# Shaping a minibinder for a plant TIR domain-containing protein

The target was a TIR domain-containing protein from Brassicaceae.

Target sequence: MELPRPVRQYDVFLSFRGEDTRKGIVSHLHGAFRRKGIEKIFKDDKTLEIGDSISEEIKEAIHNSKFAVVVISKNYVSSTWCLEELRMIMELHNENLLTAVPVFYNVVPSDVRHQKGTFSLERYGCSRIMLLFSSKKRTMAAKVQKWREALTAVADASGKDLSKW

Starting minibinder: NKSGLSLEEIFDLFIDAFIEWMRISDQIEDAKYQLYAVKNSDDGDQERIKELRAILKDLFKKPRKAVRKSKRINKLKQ

All structures and effects on binding described here were computed, and none was checked by experiment.

## The N-terminal loops of both chains

The first mutant carried K32E, reversing the charge of a lysine in the binder's first helix that rested against target P4. It underperformed in silico against the starting design, which remained the template, the best design so far. The model could not place the mutant reliably. One possible reason is that glutamate was unwelcome near the target's acidic E2.

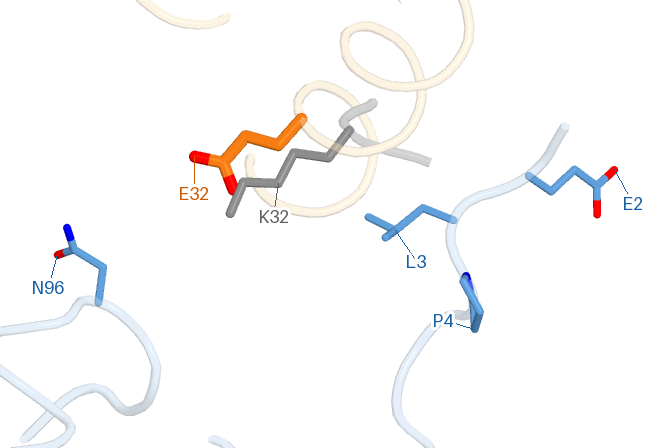
K32E beside target E2, L3, P4 and N96, with the old side chain in gray, the new one in orange and target residues in blue. The close-ups each come from a single predicted structure, whose polar contacts are dashed; only those that persist from model to model count as bonds in the text.

K2R changed a lysine in the binder's opening loop that had no lasting contact with the target. The substitution was predicted to be tolerated, with no gain, and was not kept. Arginine found no partner either. The binder shifted, separating its F14 from target V101 and its F18 from target I38, at no evident cost.

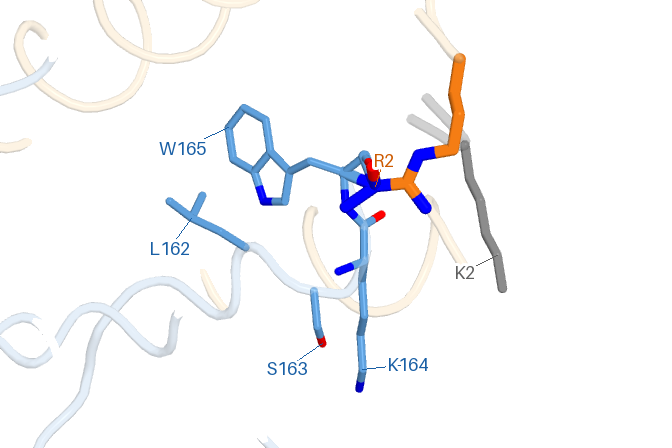
K2R with target L162, S163, K164 and W165.

In the first helix, E29T replaced a glutamate that lay against target R5, formed a salt bridge with it and hydrogen-bonded to its backbone. This was predicted to be damaging, and E29 stayed. No dependable model of the complex emerged, but a short, neutral threonine would probably struggle to engage R5 in the same way.

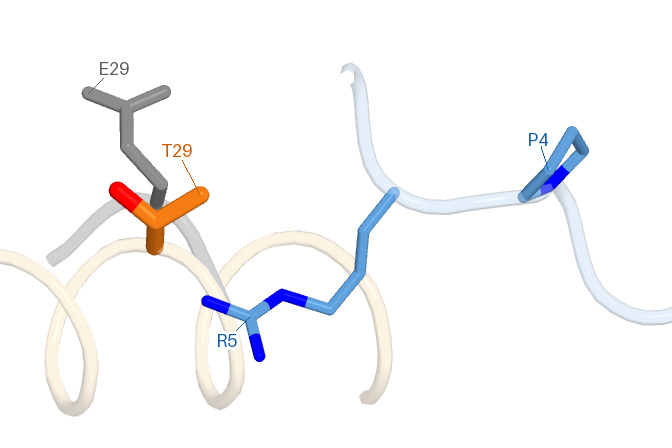
E29T next to target P4 and R5.

## Around the target's strands and neighboring helices

P63E altered a proline in the binder's second helix that made no consistent target contact. The mutant was level with the template in silico and was set aside. The glutamate only grazed target K160. Meanwhile the binder moved, and its F14 lost target V101, its M22 lost target D11, and its E29 lost the hydrogen bond to target R5. These losses may have offset any benefit of removing a proline from a helix.

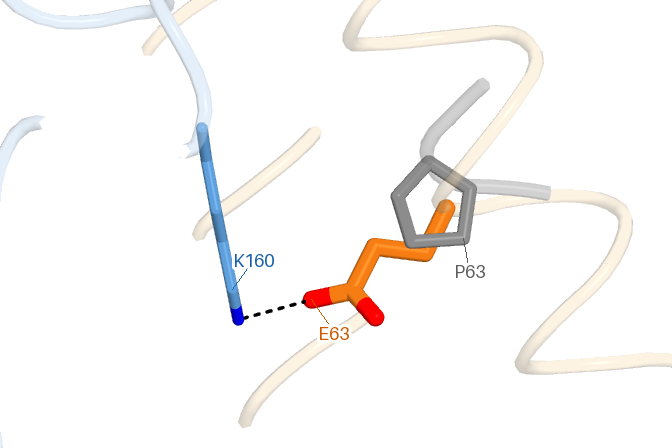
P63E near target K160, with the old binder laid onto the new pose.

The next substitution, I15M, fell on a first-helix isoleucine nestled among target A32, F33 and K36. It underperformed in silico and was dropped. The mutant's placement was uncertain, so the cause can only be inferred: methionine is also hydrophobic, but its long, flexible chain may fit this helical surface less well than a compact, branched one.

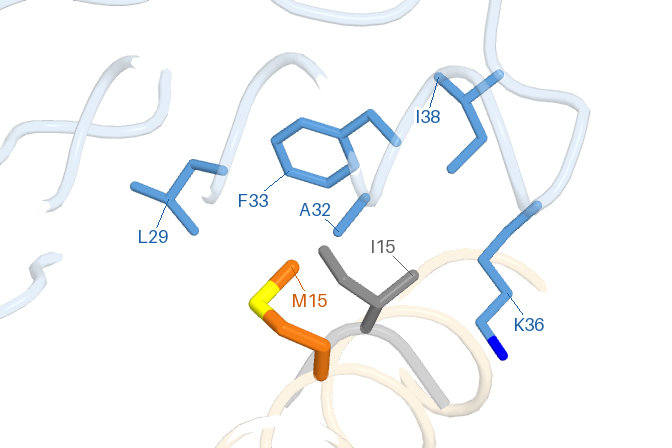
I15M among target L29, A32, F33, K36 and I38.

Farther along that helix, W21R exchanged a tryptophan that covered target F67, V101 and S158. The change was predicted to be tolerated but no better, so the template kept W21. Arginine still leaned on F67 and hydrogen-bonded to the S158 backbone, suggesting that its long stem and polar tip could compensate for the ring. As the binder shifted, its Y36 replaced its K32 against target P4, and its E29 lost the hydrogen bond to target R5.

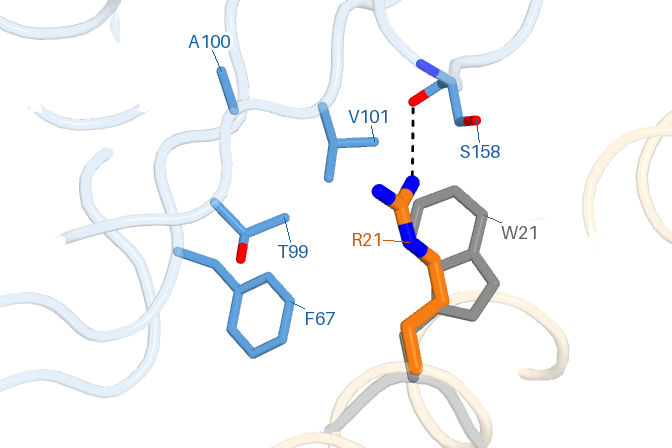
W21R with target F67, T99, A100, V101 and S158.

N74Y put a tyrosine late in the second helix, where asparagine had no regular partner. In silico, the mutant neither outperformed nor underperformed the template, and it was not carried forward. The tyrosine lay against target F104 and P109, with a hydrogen bond between its backbone and that of F104. Elsewhere, binder K32 reached target E2 and L3, binder K39 formed a salt bridge with E2, and binder D12 left target K36. The contacts did not explain why these additions brought no gain.

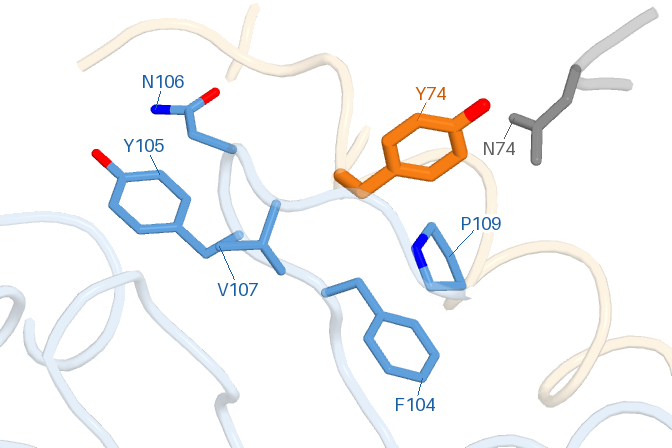
N74Y with target F104, Y105, N106, V107 and P109, with the old binder overlaid on the new pose.

## The rim of the interface

L56S swapped a second-helix leucine, which touched target M1, for a small polar residue. The substitution was predicted to be damaging and was discarded. The model gave no trustworthy arrangement of the two chains. Serine probably gave up the hydrophobic contact with M1, and it may also have destabilized the binder's own helix.

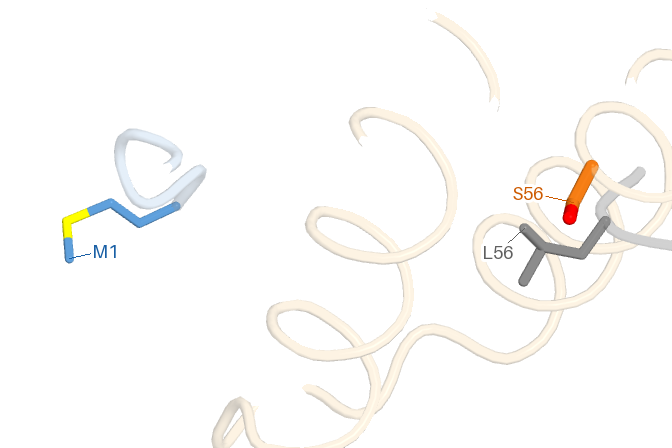
L56S beside target M1.

E29K returned to the binder glutamate that held target R5 by both side chain and backbone. This mutant underperformed in silico, leaving the template unchanged. Its contacts could not be read reliably, though lysine would be expected to repel the arginine. Together with E29T, the result suggested that this position needed both reach and negative charge.

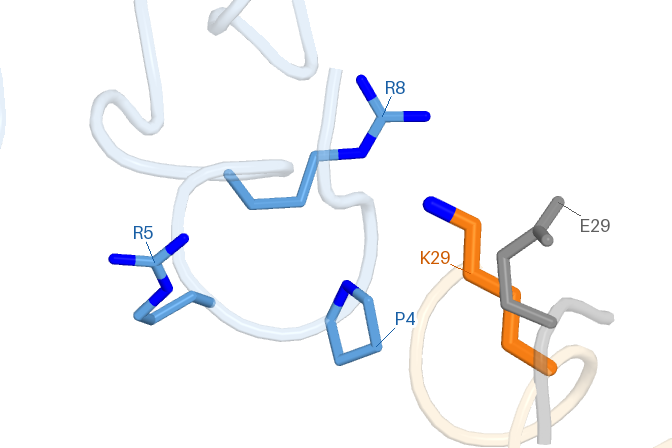
E29K with target P4, R5 and R8.

With D12E, a first-helix aspartate that formed a salt bridge with target R35 and touched target K36 grew by one methylene group. The effect was predicted to be damaging, so aspartate was retained. The mutant had no well-defined position on the target. Because the charge was unchanged, the extra length or flexibility was the likelier problem.

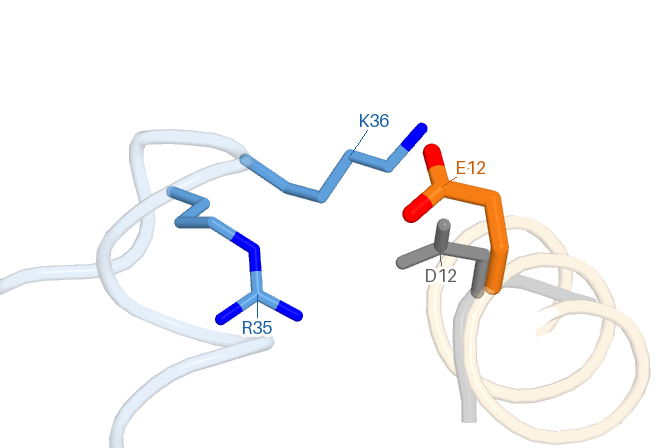
D12E near target R35 and K36, with the mutant laid onto the template's pose.

D26S replaced another first-helix aspartate, this one paired with the positive charge of target K66. The template outperformed the mutant in silico and stayed in place. Although the modeled complex was too uncertain to interpret, serine cannot form a salt bridge, which plausibly accounted for the decline.

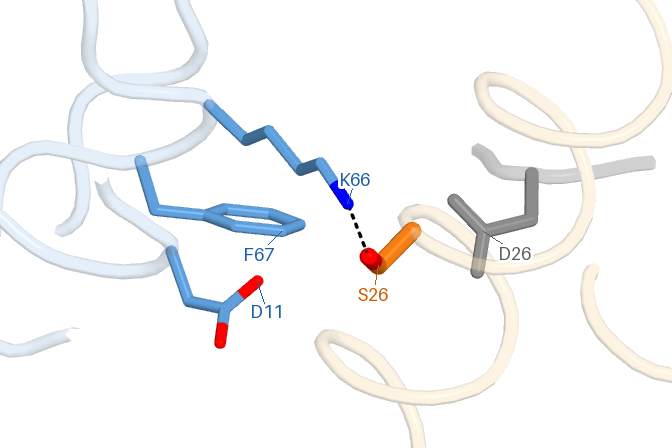
D26S with target D11, K66 and F67.

## The surface around target I25

F11V trimmed a first-helix phenylalanine that sat against target I25, H28 and L29. The substitution was predicted to be advantageous, and this mutant became the template. Valine kept H28 and L29 but no longer reached I25. Binder I10 gained target L162 and binder I73 gained target W165, while binder D12 and F18 lost target K36 and I38, respectively. The ring may have been too bulky here, with valine letting the surrounding surfaces settle together.

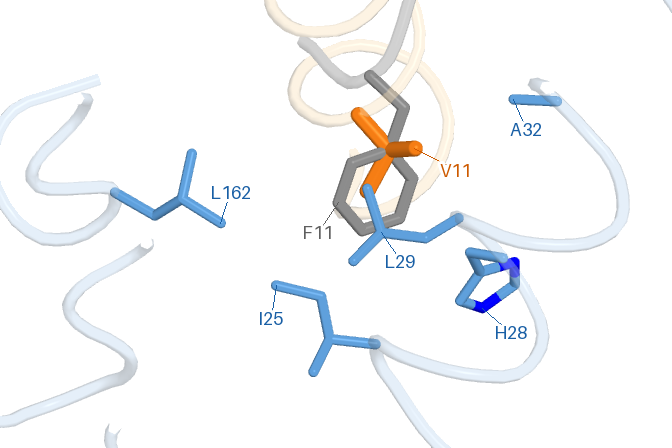
F11V among target I25, H28, L29, A32 and L162.

On the V11 template, K77F changed a lysine at the end of the second helix that had no stable hold on the target. The mutant outperformed the template in silico by a wide margin and took its place. Phenylalanine settled against target I25, V103 and Y105, and its backbone hydrogen-bonded to that of target N106. Covering this hydrophobic patch, which would suit a charged lysine poorly, probably drove the gain.

The binder also repositioned. Its K32 met target E2, its Y36 met target P4 and its F60 met target W165. Binder I10 and L13 let go of W165, and I10 also left target L162.

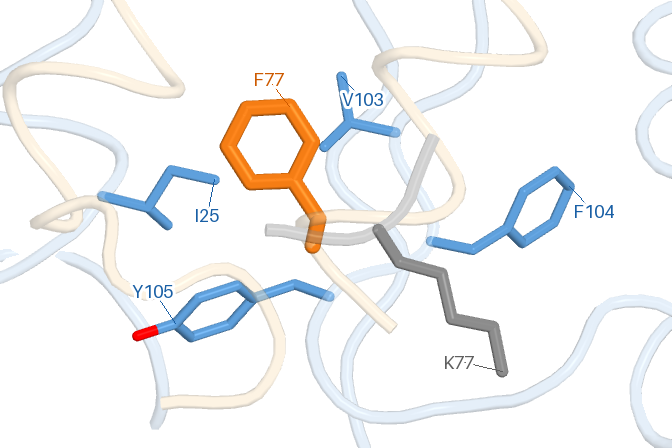
K77F with target I25, V103, F104 and Y105, with the old binder superimposed on the new pose.

## The target loops at L3 and K160

Y36H altered a first-helix tyrosine that now lay across target L3 and P4. Histidine was predicted to be tolerated, without improvement, and tyrosine stayed. The smaller ring kept P4 and lost L3, suggesting that this position's contact with L3 contributed little.

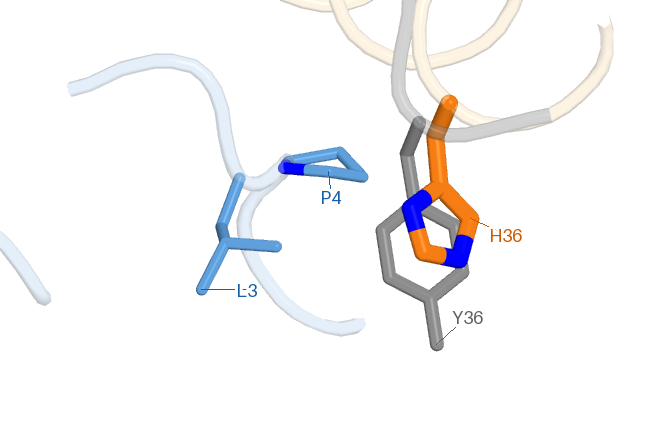
Y36H beside target L3 and P4.

P63E was then made in the template carrying V11 and F77, where the proline still lacked a persistent target contact. This time it was predicted to be advantageous, and it was kept. Glutamate formed a salt bridge with target K160, although binder Y36 lost target P4 and binder V67 lost target L162. The same glutamate had only brushed K160 before, so the intervening substitutions may have positioned the second helix for the charges to pair.

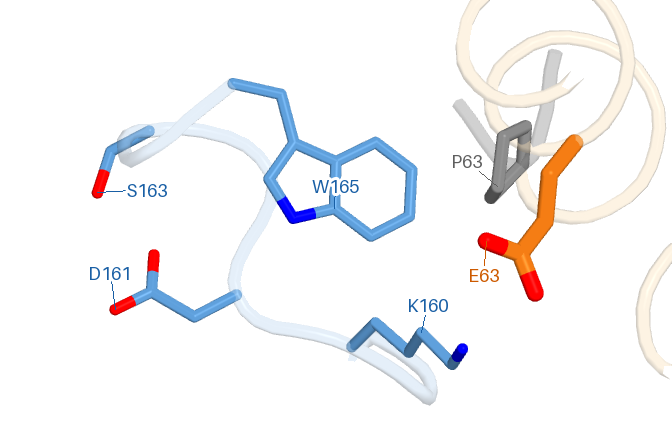
P63E with target K160, D161, S163 and W165.

## The interface as a whole

The best design combined F11V, K77F and P63E, and it far outperformed the starting design in silico.

Final sequence: NKSGLSLEEIVDLFIDAFIEWMRISDQIEDAKYQLYAVKNSDDGDQERIKELRAILKDLFKKERKAVRKSKRINKLFQ

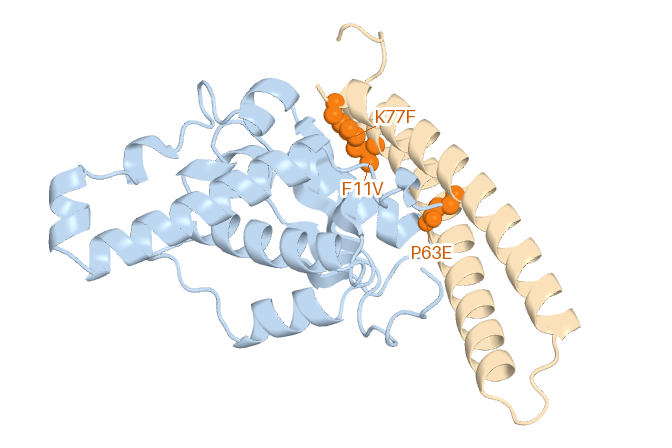
The whole final complex, with the target in pale blue, the binder in pale orange and the side chains that differ from the start as orange spheres.

The predictions favored a hydrophobic stripe on the binder's first helix, made of V11, F14, I15, F18, I19, W21 and M22, lying across the target surface around L29, F33, F67 and V101. Shape appeared to matter, with valine preferred to phenylalanine at position 11 and isoleucine to methionine at 15, while 21 also accepted arginine. The rest of the stripe was never varied, so its role rested on modeled contacts alone. On the second helix, the largest predicted gain came from an aromatic ring at 77, facing target I25, V103 and Y105.

Around this core, the models favored acidic binder residues opposite basic target ones: aspartate at 12 for R35, aspartate at 26 for K66, glutamate at 29 for R5 and, with V11 and F77 present, glutamate at 63 for K160. They argued against lengthening binder D12, removing the negative charge at 26 or 29, placing an acid at 32, or trading the leucine at 56 for a small polar residue. Extra contacts alone, as with N74Y, were not enough to improve predicted binding.